Designing a minibinder for a bacterial AAA family ATPase

The target is a bacterial AAA family ATPase, with this sequence: MATEQTPEPANIVLRRFFETSESARKAASHLKAPAEVGVRFTDVAGEYRFTLVDGKPRFLDGKAIDPDFELTMAPGAVNAIASKPDADVGDLGILFFQHIIAQDPQSKIGVKLHSGLLKLTKRGWFGVMMSGGAKVIGWMAAKGLKGPSAIAHALGRLRKG

The starting binder is: HHHHDDDDDEDFKKIIYLFLLAEVIRAIRYLKKSKMGKKAKKKQKKKIKERIETIIALIEEDDDDDEDDDELLKELKEVLKKILRKFLQ

The predicted pose of the binder on its target:
Amino acid sequence: MATEQTPEPANIVLRRFFETSESARKAASHLKAPAEVGVRFTDVAGEYRFTLVDGKPRFLDGKAIDPDFELTMAPGAVNAIASKPDADVGDLGILFFQHIIAQDPQSKIGVKLHSGLLKLTKRGWFGVMMSGGAKVIGWMAAKGLKGPSAIAHALGRLRKG
Amino acid sequence: HHHHDDDDDEDFKKIIYLFLLAEVIRAIRYLKKSKMGKKAKKKQKKKIKERIETIIALIEEDDDDDEDDDELLKELKEVLKKILRKFLQ
Repeated sequence: MATEQTPEPANIVLRRFFETSESARKAASHLKAPAEVGVRFTDVAGEYRFTLVDGKPRFLDGKAIDPDFELTMAPGAVNAIASKPDADVGDLGILFFQHIIAQDPQSKIGVKLHSGLLKLTKRGWFGVMMSGGAKVIGWMAAKGLKGPSAIAHALGRLRKG
Repeated sequence: HHHHDDDDDEDFKKIIYLFLLAEVIRAIRYLKKSKMGKKAKKKQKKKIKERIETIIALIEEDDDDDEDDDELLKELKEVLKKILRKFLQ
């Protein structure tokens, strides 16, 4: 009785996605040193990070030193993102947020925000957000999200405009 | 609810507010670069002002959930208020 081969580890899948997605790399090109995201996976041990090396964004092994954000990604989230190599920045943003609000722990992204507004501005995060933010905002408003009640409340107020 | 999950929801709410601010900034940049007529610009300016006021109201409504992270929310309100003041000029 043959067994199926092990799925690729989530860290390898995400690294490949980032290295091959033009949209993800284009959005990340707005970042300025020392912008950093800490990353952990629910099914793979270890600490990982998105950081800048010689001004270019890379996904690396090792704990983030001063992360702006920390992500904990379930394998379903990683695989869903990686399955969309041609998605534009807005679609990636929507997908990312869909998995933040997901109820299934095998599909969930946990997120923590550490940096204040000045730090986020200096590190280029508003460039990233502007790349796809309008599409994400529109999607949130249209869905009337069933995630945390504060999200649904916030989106409901925006639709009045 | 024995767990204080509000920390995760609070951080996600802050990220939403950051995206809303980014959208305001993008809308203003577009308005400044556009070649639309004076009346159309005034209409768009009014829409952006209403959007800013809505975002401020949402942030203020979250005050009873404020904790150690109210510094970011305070920063967001102050920036939005500054944009609102400059936009009225």

Every structure and every effect on binding described here is a computed prediction, not a measurement.

We begin with D9Q, F19D and T54S. Binder F19 rests against target F97, M129, G133 and V136, while D9 and T54 have no lasting contact. Would this variant be preferred over the incumbent, our best design so far? No, the incumbent is predicted to bind far better. The variant finds no reliable placement. Putting a charged aspartate in a greasy pocket is the likeliest cause, though the edits are not tested separately.

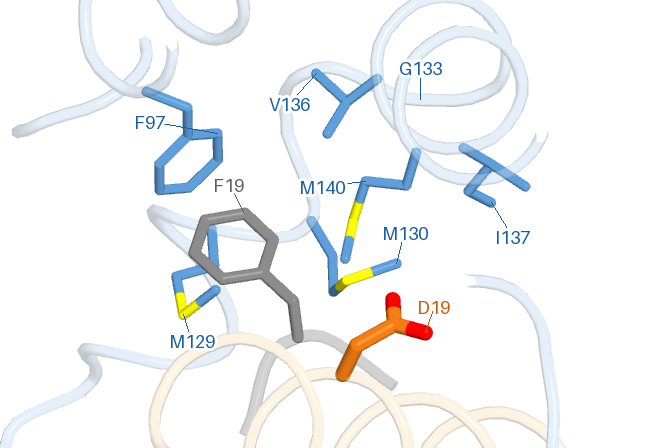
F19D near target F97, M129 and V136, with the old side chain in gray, the new one in orange and target residues in blue. Here and below, any dashes link polar atoms that lie close in one sampled model; the discussion ignores those that don't recur across predictions.

Now take L21W and E61D. Binder L21 touches target L117 and F126, and E61 has no steady partner. Do these edits enhance binding? No, predicted binding falls sharply. W21 keeps the same partners, and binder L58 even gains target P148, so the contacts do not explain the loss. Tryptophan may simply be too bulky here.

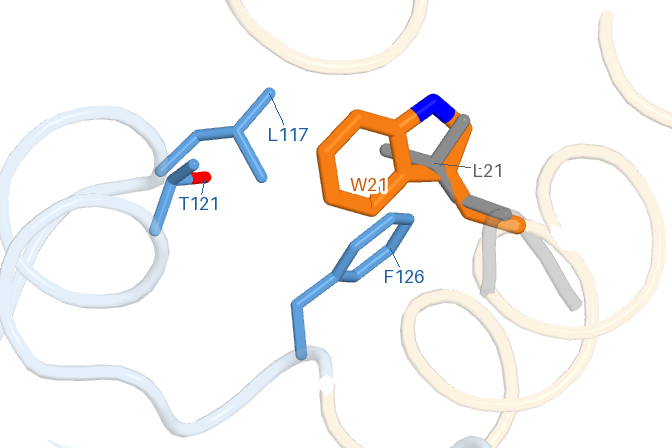
L21W beside target L117, T121 and F126.

Binder K14 lies against target L113, and binder L20 against target I137. Do K14Y and L20M disrupt the association? Yes, it is predicted to weaken. Y14 stays on L113, but M20 trades I137 for target P148. Binder E23 gains a hydrogen bond to the backbone of target A134, while binder L72 loses L113. Perhaps the new packing is a poor exchange for the old.

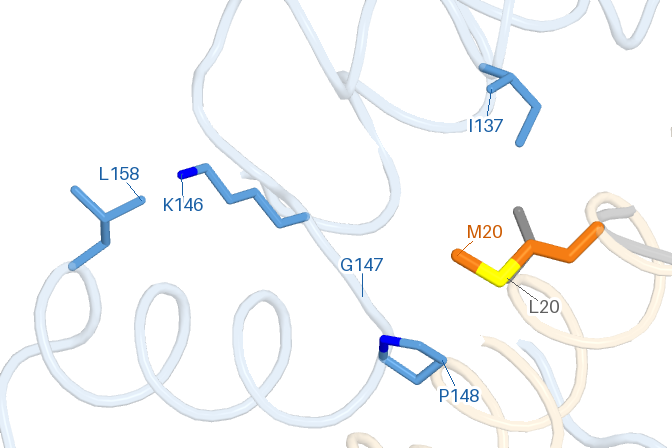
L20M with target I137 and P148.

The next step pairs L21Q, at the leucine touching target L117 and F126, with I55F, which has no steady contact to lose. Would this variant be preferred? No, the model strongly favors the incumbent. Q21 keeps F126 but loses L117, and F55 gains nothing. With both a polar and a larger replacement faring badly, position 21 seems to suit a medium-sized hydrophobic side chain, although each came with another edit.

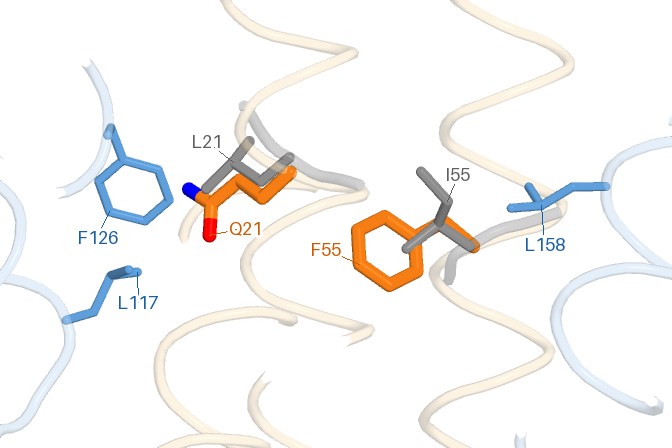
L21Q and I55F with target L117, F126 and L158.

Binder D11 touches target K112 and L113 and hydrogen-bonds to the L113 backbone, while binder E23 touches target A134. Do D11K and E23L enhance binding? No, they greatly reduce it in the prediction, leaving no trustworthy arrangement of the complex. Lysine probably cannot replace aspartate's hydrogen bond, and it brings positive charge near K112. E23L may contribute too.

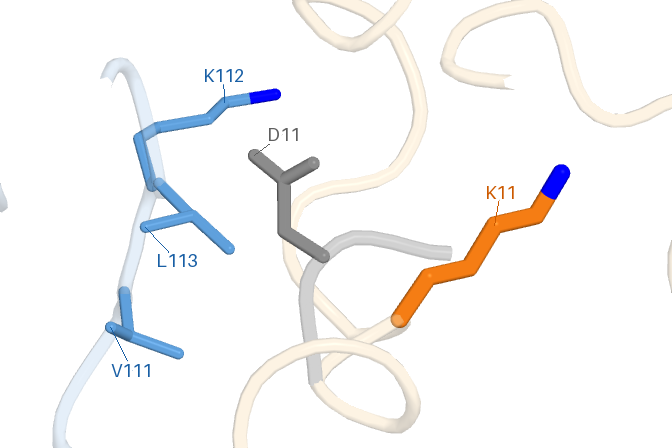
D11K, overlaid on the earlier design's pose, with target V111, K112 and L113.

Consider K13P and E23N. Binder K13 has no regular partner, and E23 sits against target A134. Do these edits disrupt the association? Yes, the modelled association suffers. N23 touches target I137 instead, and P13 makes no steady contact. Proline lacks the backbone NH that a helix uses, so it may unsettle the binder's first helix, which carries most of the interface.

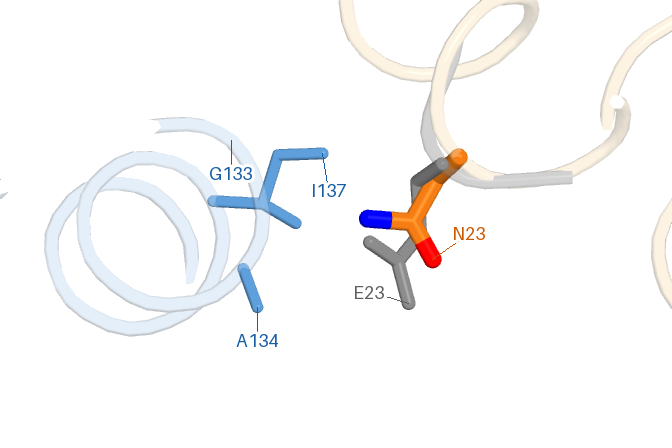
E23N near target G133, A134 and I137.

Next come D5F, R26K and L76V. Binder D5 has no steady contact, R26 lies on target M130, and L76 lies on target L117. Would this variant be preferred over the incumbent? Yes, it is predicted to bind better, and all three edits carry forward. K26 stays on M130 and adds a hydrogen bond to its backbone, V76 keeps L117, and F5 finds no partner. Binder L18 loses target F126, and binder A22 loses target M129. The new hydrogen bond may outweigh those losses, but the gain belongs to the edits as a group.

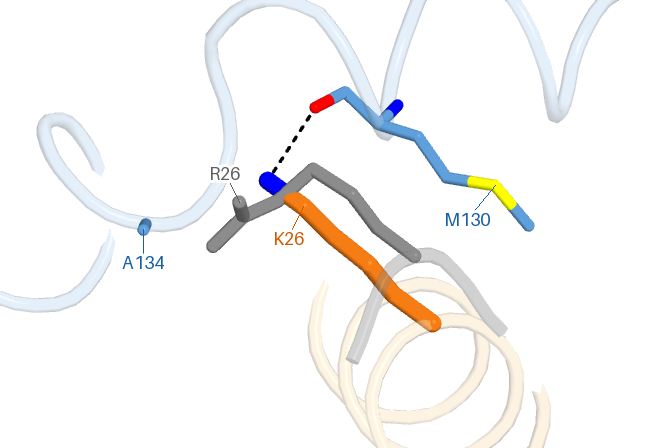
R26K with target M130 and A134.

Binder F19 fills the pocket around target F97 and M129, R51 only grazes target L158, and E75 touches target L117 and hydrogen-bonds to its backbone. Do F19K, R51Y and E75W enhance binding? No, predicted binding is far weaker, and the model cannot place the binder with confidence. Charges of both signs have now fared badly at position 19, suggesting that the pocket needs a nonpolar occupant. Removing the E75 side chain could add to the damage.

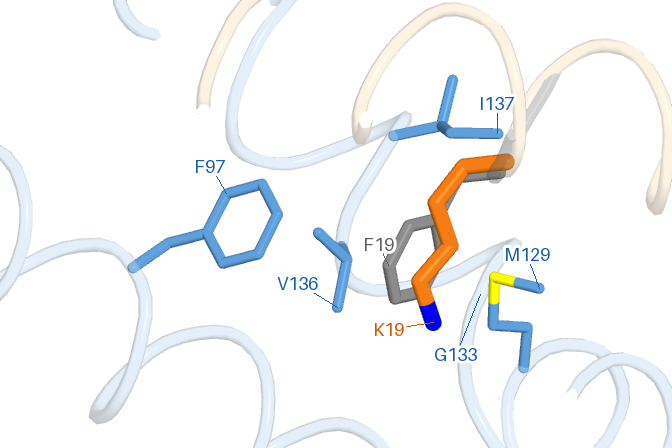
F19K, overlaid on the earlier design's pose, among target F97, M129, V136 and I137.

What about K26F, R29Y and E75F? Binder K26 and R29 touch target M130, and K26 and E75 hydrogen-bond to the backbone at target M130 and L117, respectively. Is the association disrupted? Yes, severely, according to the model, which finds no dependable binding position. Phenylalanine's ring can make neither hydrogen bond, so these sites may need polar tips despite their greasy neighbors.

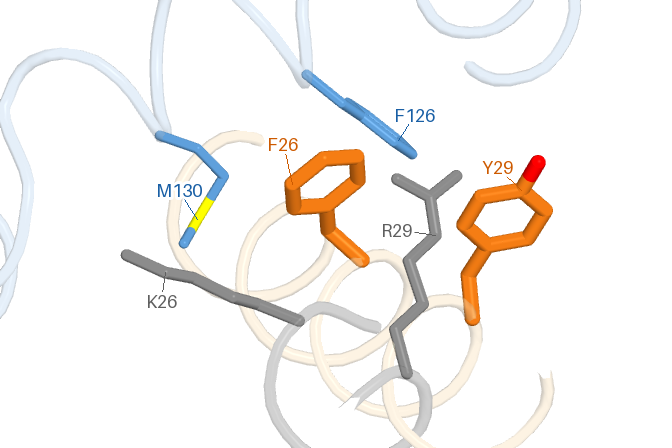
K26F and R29Y beside target F126 and M130.

Now try I16V, Y17L and R29V. In the incumbent, I16 touches target M140 and I151, Y17 touches I151, and R29 touches target M130. Would this variant be preferred? No, the incumbent is expected to bind better. V16 keeps its partners, but L17 and V29 lose theirs, probably for lack of reach. Binder F12 picks up I151, while binder E23 loses target I137.

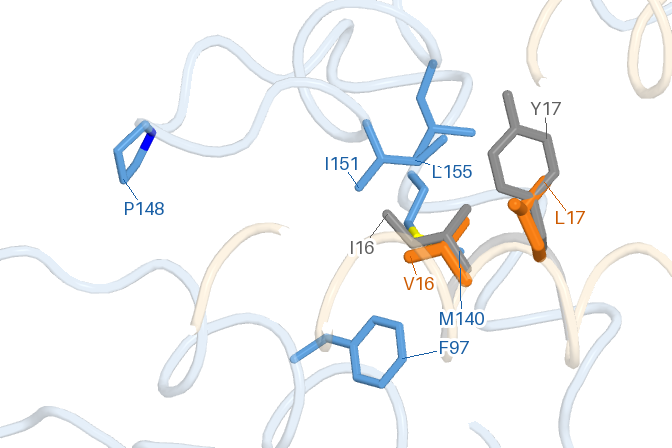
I16V and Y17L near target M140, P148 and I151.

Neither binder H3, in the opening loop, nor E61, in the second helix, has a steady target contact. Do H3Y and E61Q enhance binding? Yes, predicted binding improves, and this variant becomes the incumbent. Y3 lies against target K160, the binder shifts position, and binder D7 forms a salt bridge with target K112. Q61 still has no partner. An aromatic ring against lysine's long chain could extend the interface, though the effects of the two edits cannot be separated.

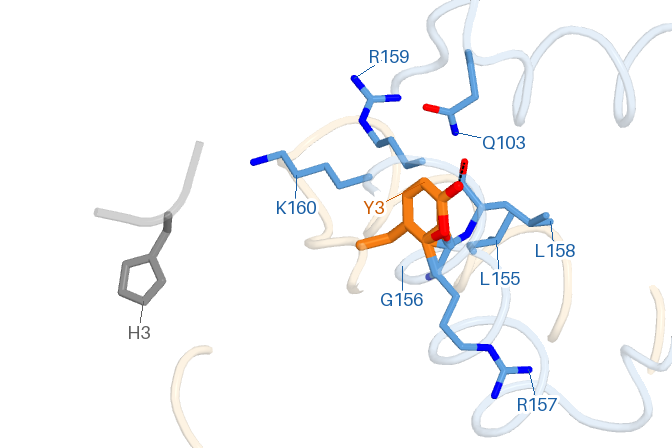
H3Y, with the old binder overlaid on the new pose, near target R159 and K160.

Binder F5 has no lasting contact, and K14 touches target L113. Do F5M and K14Y disrupt the association? Yes, the predicted loss is large. M5 also lacks a partner, and Y14 retains L113. The binder moves, its F12 gaining target M140 and its D8 losing target G110. These contacts hardly explain such a drop, but K14Y has now appeared in two weaker variants, which makes it suspect.

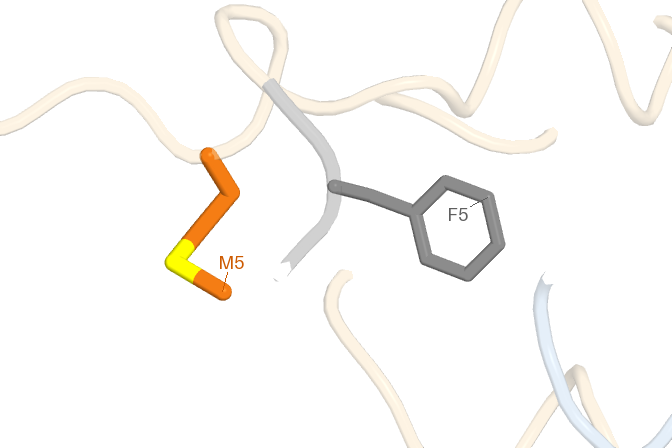
F5M, with the old binder overlaid on the new pose and no target residue close enough to draw.

Take D8E, D9E and I15L. Binder D8 touches target G110 and forms a salt bridge with target K112, D9 touches target R159, and I15 sits against target F69, F97 and V111. Would this variant be preferred? No, the prediction favors the incumbent. The binder shifts, and although L15 keeps its partners, E8 loses the salt bridge and only brushes target K108 and G110. E9 loses R159. The charges are unchanged, so side-chain length may matter here.

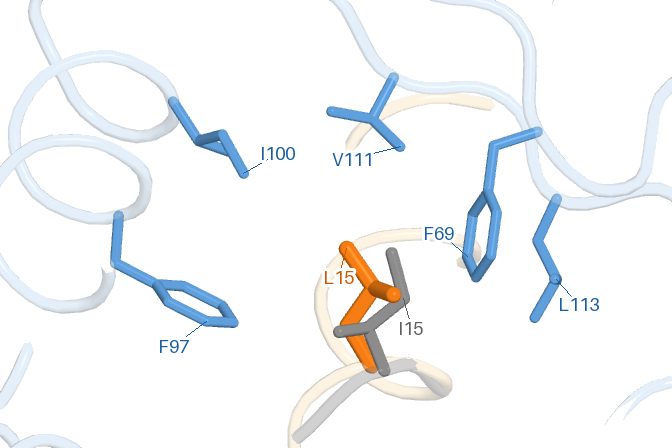
I15L among target F69, F97 and V111.

Binder D6 just brushes target R159, and I25 rests on target M130. Do D6N and I25M enhance binding? No, predicted binding is about the same, so the incumbent stays. N6 has no steady contact, while M25 keeps M130 and adds target F126. Position 25 appears to tolerate either hydrophobic side chain, and an extra contact need not bring a gain.

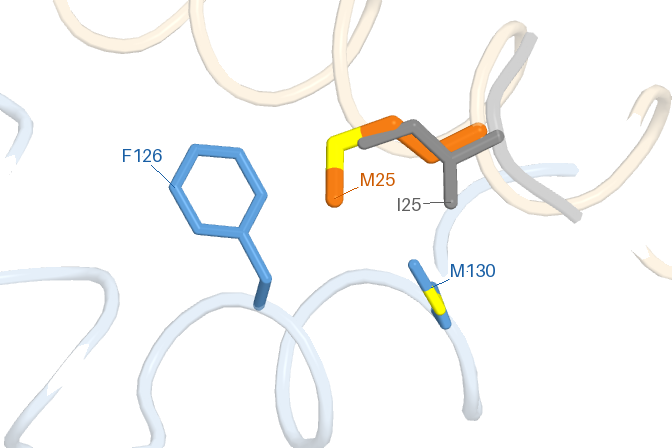
I25M with target F126 and M130.

Consider D11Q and D65E. Binder D11 touches target K112 and L113 and bonds to the L113 backbone, while D65 has no regular partner. Do these edits disrupt the association? Yes, it is computed to weaken. Q11 keeps the hydrogen bond and K112 but packs against target V111 in place of L113, and E65 gains nothing. As the binder shifts, its D7 loses the K112 salt bridge and its L20 loses target I137. Binder D8 trades target G110 for a salt bridge with target K108, and binder F12 gains target M140. As with D11K, removing negative charge near K112 may be costly.

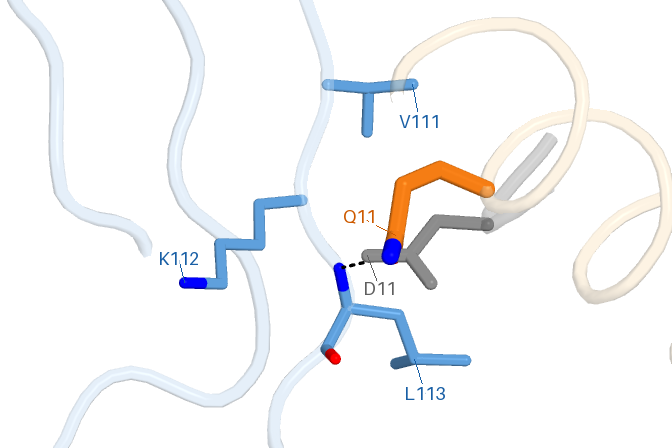
D11Q with target V111, K112 and L113.

The best design overall carries H3Y, D5F, R26K, E61Q and L76V. It has a confidently modelled interface and is predicted to bind better than the start. Its sequence is: HHYHFDDDDEDFKKIIYLFLLAEVIKAIRYLKKSKMGKKAKKKQKKKIKERIETIIALIEQDDDDDEDDDELLKEVKEVLKKILRKFLQ

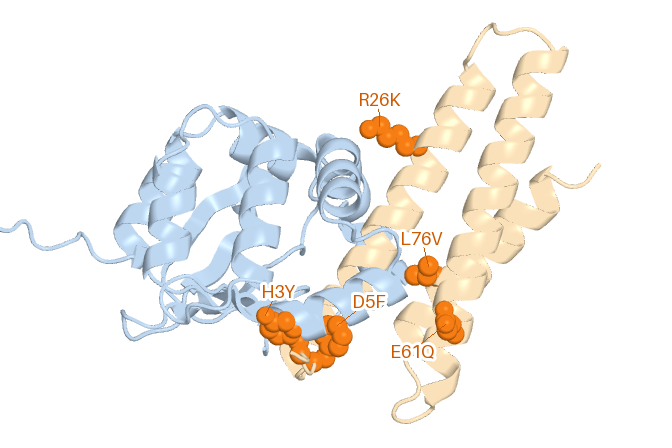
The final complex, with the target in pale blue, the binder in pale orange and side chains that differ from the start as orange spheres.

So what does this target want? The predictions favor a hydrophobic face on the binder's first helix, with F12, I15 and F19 gathered around target F97, and I16, L18, L20 and L21 covering the nonpolar surface nearby. Position 25 appears to accept isoleucine or methionine. From the third helix, binder L72, V76 and V79 close around target L117.

Around that core, they favor aspartates at binder positions 7, 8 and 11 near target K112, and at 9 near target R159. They also favor binder K26 and E75 for hydrogen bonds to the target backbone, Y3 against target K160, and the reach of R29 toward target M130.

They disfavor charge at binder position 19, very bulky or polar residues at 21, tyrosine at 14, proline within the first helix, and aromatic rings at 26 or 75. Since every step combines edits, these preferences for individual positions remain inferences.